Antibody edits against a Rhodobacterales coiled coil domain-containing protein

The target, a coiled coil domain-containing protein from Rhodobacterales: MINSEAQFEKFESQLAEWKAQVAQLEAKAAGAAAEAKPAYLREVEELKEKFAKSQKQYDDVRKAQENGATDDLSGLQSTWHDLGVAVGKAMGRFG

The starting antibody Fv (chains numbered sequentially; H: marks heavy, L: light, and target residues have no prefix): VH: QITLKESGPTLVKPTQTLTLTCTFSGFSLSTKNRGISWIRQPPGKALEWLALIDWNDNKYNNPSLKSRLTVTKDTSKNQVVLTMTNMDPVDTATYYCARRDGNSSFDWWGQGTLVTVSS VL: DIQMTQSPSSLSTSVGDRVTITCRASQGINGNLAWYQQKPGKAPKLLIYEYQILQSGVASRFSGSGSGTDFTFTISSLQPEDVATYFCQQTYSYTATFGQGTKLEIK

Modelled complex:
Amino acid sequence: MINSEAQFEKFESQLAEWKAQVAQLEAKAAGAAAEAKPAYLREVEELKEKFAKSQKQYDDVRKAQENGATDDLSGLQSTWHDLGVAVGKAMGRFG
Amino acid sequence: QITLKESGPTLVKPTQTLTLTCTFSGFSLSTKNRGISWIRQPPGKALEWLALIDWNDNKYNNPSLKSRLTVTKDTSKNQVVLTMTNMDPVDTATYYCARRDGNSSFDWWGQGTLVTVSS
Amino acid sequence: DIQMTQSPSSLSTSVGDRVTITCRASQGINGNLAWYQQKPGKAPKLLIYEYQILQSGVASRFSGSGSGTDFTFTISSLQPEDVATYFCQQTYSYTATFGQGTKLEIK
């Protein structure tokens, strides 16, 4: 039996983890050597944009669910995959 | 449609107790991480947060005013009540109630009620 | 207690101009910041949350950015209806604190 609230809590936990990882990567990029720093900061800005998109999609789904709309989570998975891949690549490169 | 409306007296005398009621509709205060805050704004000045009551009945008061403030809720009536004791002319302000969302932002506000404290 | 310092306190520009308002927190707030618009005699309206996320129904000319303690609110092309006072608010702690506001006018 699917528990929508438990699924939402998993998404919230994942968002919190990514937020912390992006903040960690931003700090690392800010301390990078001069020749690497511009590229790392640009990559961090892209991560922040992807995170913002993921957070907004989640927030919009939660608000719609509160008003009795269906829980359409399919769009979340696509955007969240892209964010997870991008965070993972950045963590390997300079994390 | 989400609405919040403040009601109560618009004129109080120094030392009196102010009681304001926030009546809301279009949402439930039982939803996780949701809350209602009271926020005031003296004429021409910055906003000042006063109190929060959340979905789990946790209550938080601005530390600078803590002993003066009491906040309660009645979810069956869709109401939150602020009580503020020992009013003084410096407490003259527009008082707002606002909904706090899961991101701790105030996404819906009442229109506000001006409370004047004067002899 | 987290202090929010907003700059400038007032600003007068022309329709079509780019507007920039800054907000600085006294400590790191991990992007937990909101921007509000308030017109005279009205309640504040939430424009941006989590420092960069546009609230649904808000015009795309509004945007937010920042990192650490420094946050920026931008109107890409000022419109007549944007005349208002703008406030930042930290959402990091339950004790909300607001910037003192920036009054925006058209010259």

All structures and binding changes here are computed predictions, not measurements.

Problem: L:S56 hydrogen-bonds to K56. Does L:S56D weaken or strengthen predicted binding?

Solution: It weakens predicted binding greatly, leaving no reliable pose. An acid beside lysine looks attractive, and the contacts do not explain the loss.

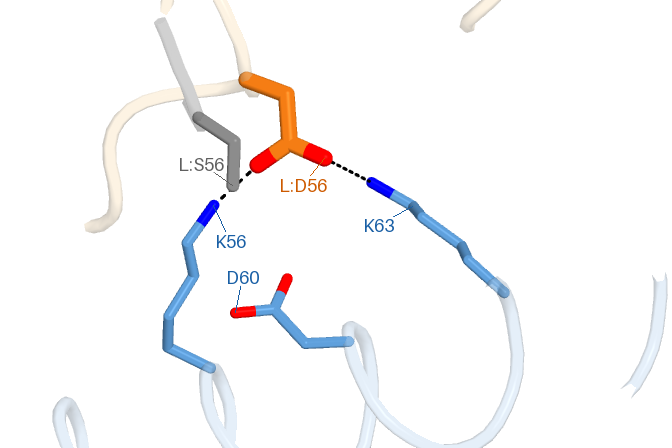
L:S56D near K56, D60 and K63, with the old side chain gray, the new one orange and target residues blue. Throughout, dashed lines are the polar contacts of just the one model drawn; the text follows the consensus of the predictions, so the two can differ.

Problem: H:T31 grazes E66, and L:N30 has a backbone hydrogen bond with K19. What do H:T31H and L:N30Q together do to predicted affinity?

Solution: Nothing meaningful, so neither is kept. The histidine brushes Q65 and E66, and the glutamine only skims K19, suggesting that the lost bond matters little.

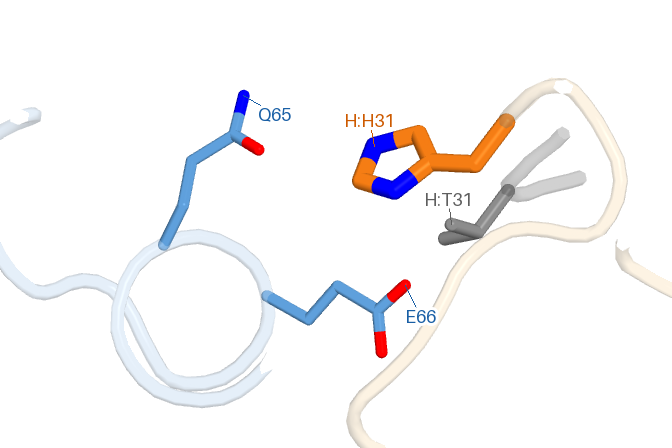
H:T31H beside Q65 and E66.

Problem: H:K32 forms a salt bridge with E9. What is the modelled binding outcome of H:K32Y?

Solution: A large reduction. The mutant cannot be placed with confidence; perhaps this version of the interface cannot accommodate the ring.

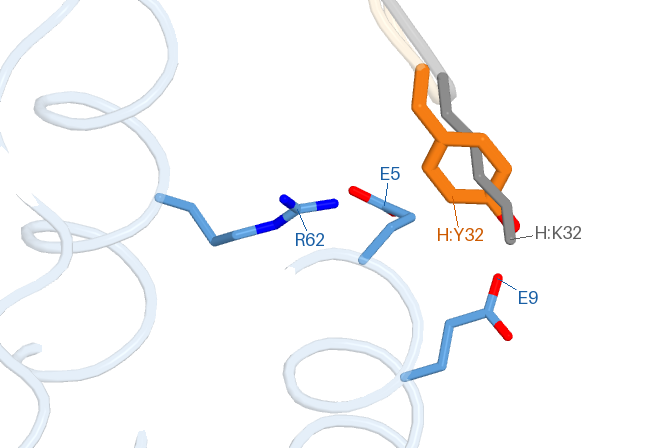
H:K32Y laid onto the earlier pose, near E5, E9 and R62.

Problem: Framework residue L:Y49 rests against D59 and hydrogen-bonds to it. Your budget covers only mutants predicted to bind better. Does L:Y49K qualify?

Solution: It doesn't; predicted binding falls sharply, with no dependable pose. Although lysine could pair with D59, charge apparently cannot replace the ring and its hydroxyl.

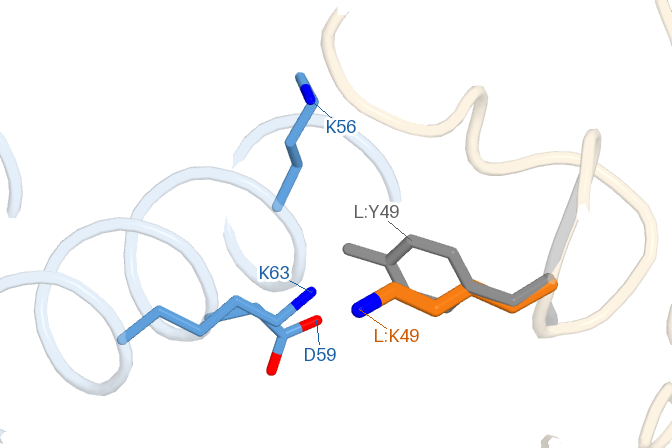
L:Y49K laid onto the earlier pose, near K56, D59 and K63.

Problem: H:G102, in CDR-H3, has no consistent target contact. Would you expect H:G102R to loosen the binder's hold?

Solution: No, the predicted hold tightens, and the edit is kept. Arginine forms a salt bridge with E66, which probably outweighs its closeness to the positive R62.

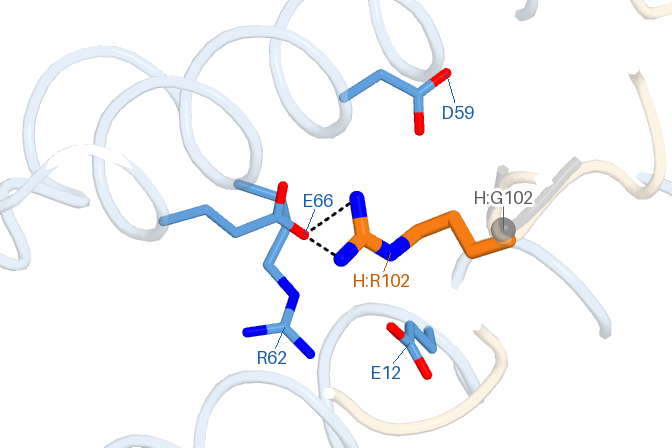
H:G102R among E12, D59, R62 and E66.

Problem: H:R34 makes a salt bridge with E66, while L:Y51 grazes K48. Suppose someone swaps in H:R34H and L:Y51D. Is that a predicted upgrade?

Solution: No, a steep downgrade from the best design so far, with no trustworthy pose. Losing the bridge is a plausible cause, but the two edits cannot be separated.

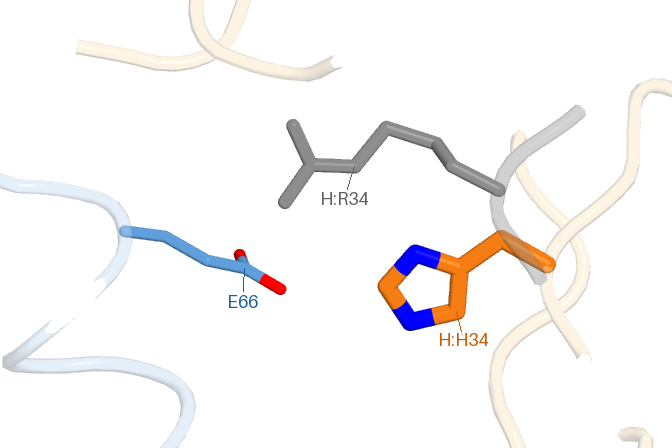
H:R34H beside E66.

Problem: H:K32 still pairs with E9. Does H:K32S weaken or strengthen computed binding?

Solution: It strengthens computed binding and is carried forward. Serine only brushes E9 and E12, but H:I2 now packs against E66, and H:R102 against E12. H:R34 replaces H:R102 near R62, while L:N30 and L:Q52 lose hydrogen bonds. The small residue may let the interface settle better overall.

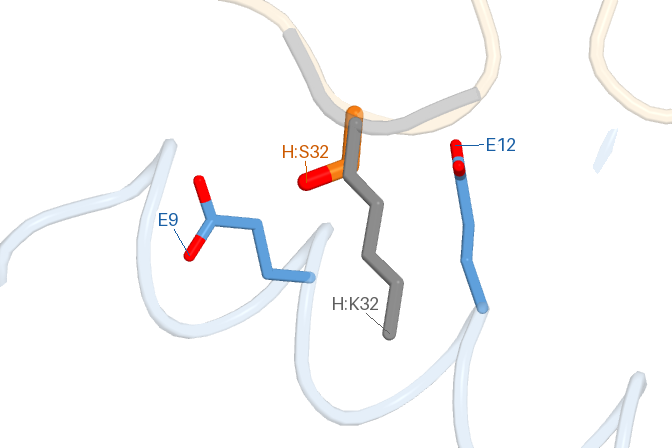
H:K32S near E9 and E12, with the old binder laid onto the new pose.

Problem: H:N103, in CDR-H3, hydrogen-bonds to D59. What does H:N103T do to predicted affinity?

Solution: It raises it, and this mutant becomes the best design so far. Threonine gives up the bond and merely skims Q55, so the contacts leave the gain unexplained.

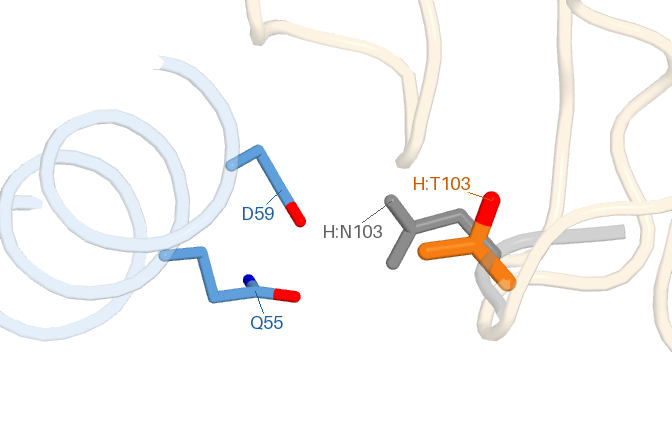
H:N103T beside Q55 and D59.

Problem: H:R99, also in CDR-H3, forms a salt bridge with E66. What is the predicted binding outcome of H:R99Y?

Solution: A large reduction. Tyrosine hardly reaches E66, and H:I2, H:S32 and L:S56 lose their packing. The charge pair probably steadies the wider interface.

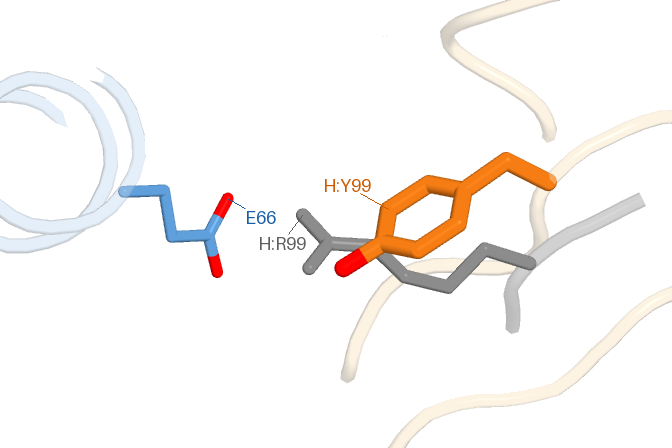
H:R99Y beside E66.

Problem: L:S56 now lies against K63, with a backbone hydrogen bond to it. If only predicted improvements are affordable, does L:S56Y qualify?

Solution: It doesn't; predicted binding is flat, and serine stays. The ring packs against D60, K63 and A64, and H:D107 gains a salt bridge with K63. However, the backbone bond goes, H:R99 nears the like-charged K63, and H:S32 loses its packing against E9. These changes may cancel.

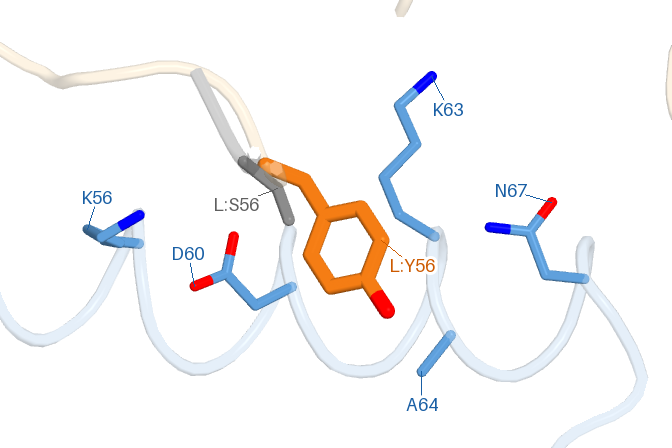
L:S56Y among D60, K63 and A64.

Problem: H:S32 sits against E9, and L:N32 hydrogen-bonds to K19. Would you expect H:S32Y with L:N32S to loosen the hold?

Solution: No, the modelled hold tightens, and both are kept. H:Y32 packs against F8, E9 and E12, with backbone hydrogen bonds to E5 and R62, while L:S32 preserves the K19 bond. H:T31 gains a hydrogen bond to R62, and H:R102 meets Y58. The ring's broad contact with the helix may help, though neither edit is tested alone. Tyrosine fares badly here in the starting design, so its value seems to depend on the accompanying edits.

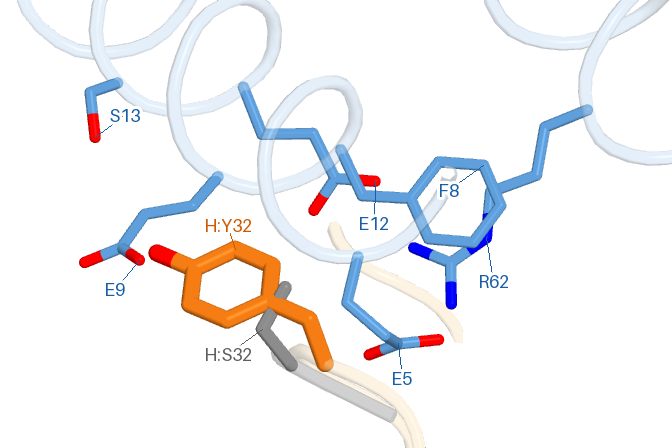
H:S32Y among E5, F8, E9, E12 and R62.

Problem: H:R102 now lies against E12, L15, Q55 and Y58, hydrogen-bonds to Q55 and forms a salt bridge with D59. Would swapping in H:R102Y upgrade predicted binding?

Solution: No, it is a major downgrade. The binder adopts a different pose, with tyrosine against V22, A23, E26, K48 and F51. Arginine's reach and charge probably help hold the earlier arrangement.

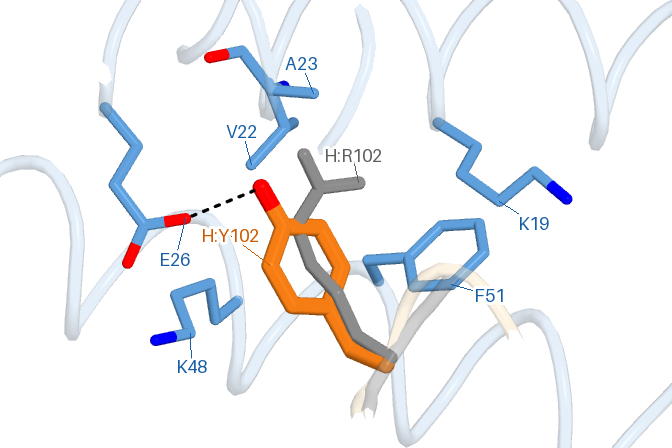
H:R102Y near V22, A23, E26, K48 and F51, with the old binder laid onto the new pose.

Problem: H:R99 retains its salt bridge with E66. Does H:R99H weaken or strengthen modelled binding?

Solution: It weakens modelled binding severely. Histidine makes no lasting contact, and H:T31 and H:Y32 lose hydrogen bonds. Shorter and mostly neutral, it seems no more able than tyrosine to replace the charge pair.

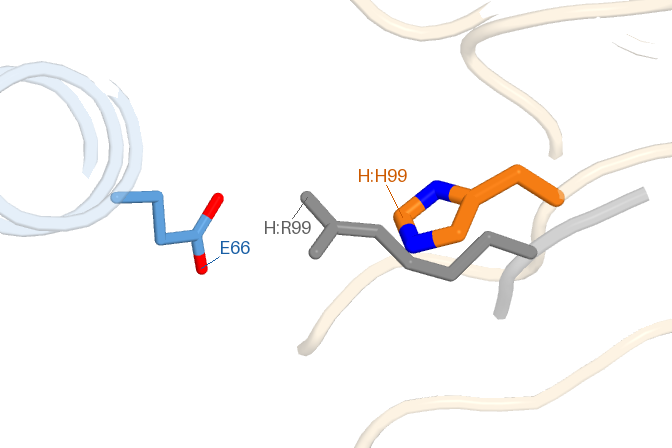
H:R99H beside E66.

Problem: H:S30 grazes E5, and L:Y49 packs against and hydrogen-bonds to D59. What do H:S30K and L:Y49H do to computed affinity?

Solution: They lower it greatly, leaving the pose uncertain. The earlier lysine result casts suspicion on losing L:Y49, but H:S30K may contribute.

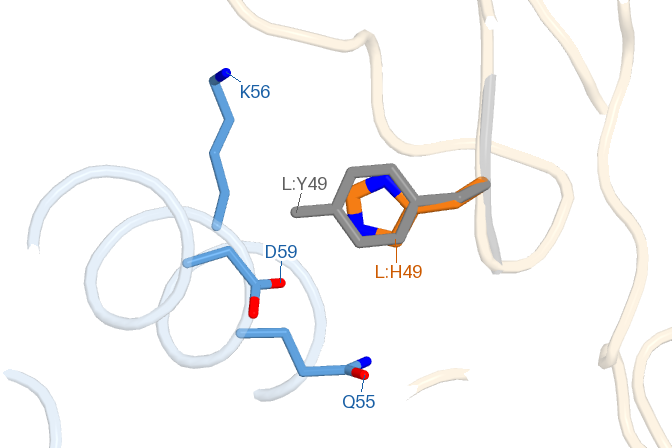
L:Y49H laid onto the earlier pose, near Q55, K56 and D59.

Problem: L:Y49N alone replaces that same partner of D59. Does it earn a place in a budget reserved for predicted gains?

Solution: It doesn't; predicted binding plunges, and no convincing pose emerges. Asparagine can hydrogen-bond, but probably lacks the reach and packing surface that tyrosine supplies.

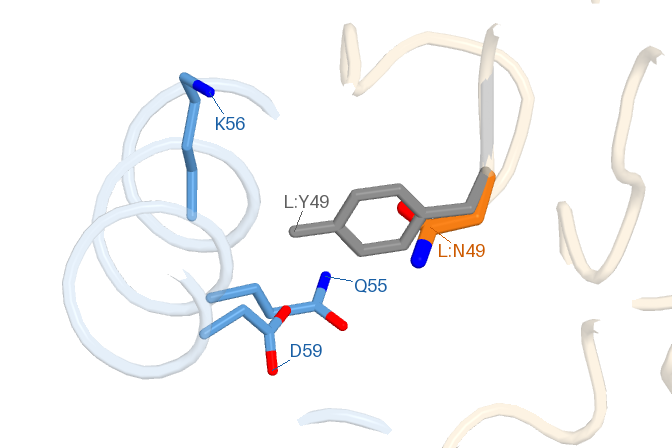
L:Y49N laid onto the earlier pose, near Q55, K56 and D59.

Problem: L:N30, in CDR-L1, now only brushes K19 and A23. What is the computed binding outcome of L:N30A?

Solution: No meaningful shift, so the edit is dropped. Alanine still skims K19, and the amide seems dispensable.

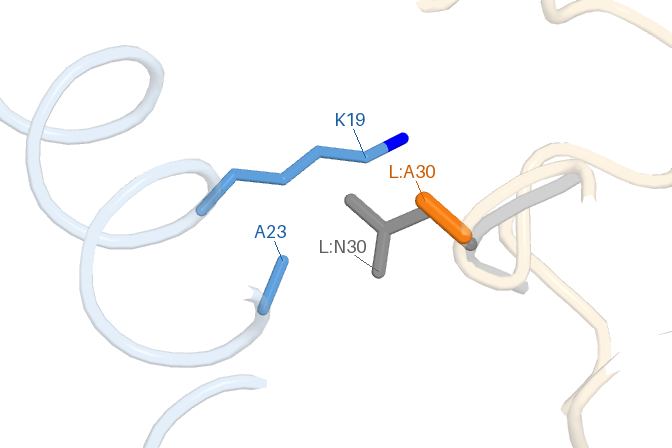
L:N30A beside K19 and A23.

Problem: L:Q52, in CDR-L2, rests against A52. Would you expect L:Q52F to loosen the hold?

Solution: Yes, the predicted hold loosens. Phenylalanine packs against K48 and F51, and the pose shifts. Despite new packing elsewhere, H:T31 loses its hydrogen bonds to E5 and R62, and H:Y32 its backbone bond to E5. Accommodating the ring may pull the heavy chain out of register.

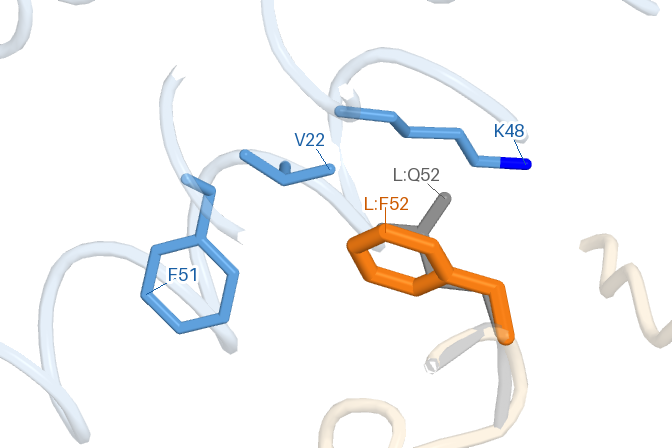
L:Q52F near V22, K48 and F51, with the old binder laid onto the new pose.

Problem: L:N30 remains in light contact with K19 and A23. Suppose someone swaps in L:N30I. Is that an upgrade for predicted binding?

Solution: No, more of a wash, and asparagine stays. Isoleucine packs against both residues, but extra contact here appears to add little.

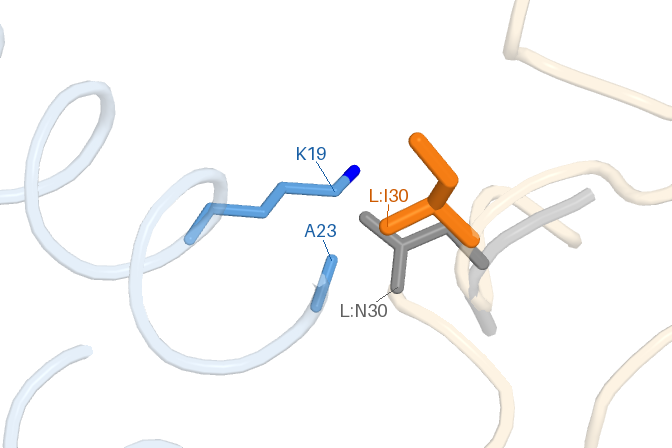
L:N30I beside K19 and A23.

The best design overall carries H:K32Y (by way of serine), H:G102R, H:N103T and L:N32S. It has a confidently modelled interface and is predicted to bind far better than the start.

Its sequence: VH: QITLKESGPTLVKPTQTLTLTCTFSGFSLSTYNRGISWIRQPPGKALEWLALIDWNDNKYNNPSLKSRLTVTKDTSKNQVVLTMTNMDPVDTATYYCARRDRTSSFDWWGQGTLVTVSS VL: DIQMTQSPSSLSTSVGDRVTITCRASQGINGSLAWYQQKPGKAPKLLIYEYQILQSGVASRFSGSGSGTDFTFTISSLQPEDVATYFCQQTYSYTATFGQGTKLEIK

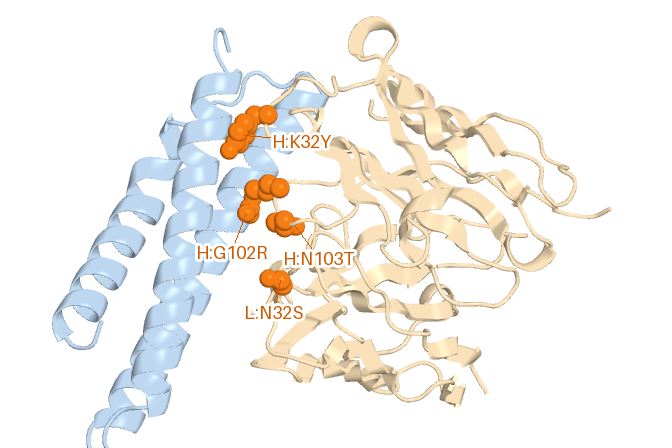
The final complex, with the target pale blue, the binder pale orange and side chains that differ from the start as orange spheres.

Against these charged helices, the predictions favor arginines at H:34 and H:99 to pair with E66, and another at H:102 to reach D59 while lying along E12, L15, Q55 and Y58. They favor tyrosine at L:49, also against D59, and threonine over asparagine at H:103. In that setting they prefer tyrosine at H:32, over F8, E9 and E12, together with serine at L:32 for K19. L:E50 pairs with K19 and L:I53 packs against A52, Q55 and K56, though neither is varied.

The predictions argue against replacing H:R99, H:R102 or L:Y49, and against aspartate at L:56 or phenylalanine at L:52. Extra packing at L:30 or L:56 brings no computed gain, so judge a new contact by what happens across the whole interface.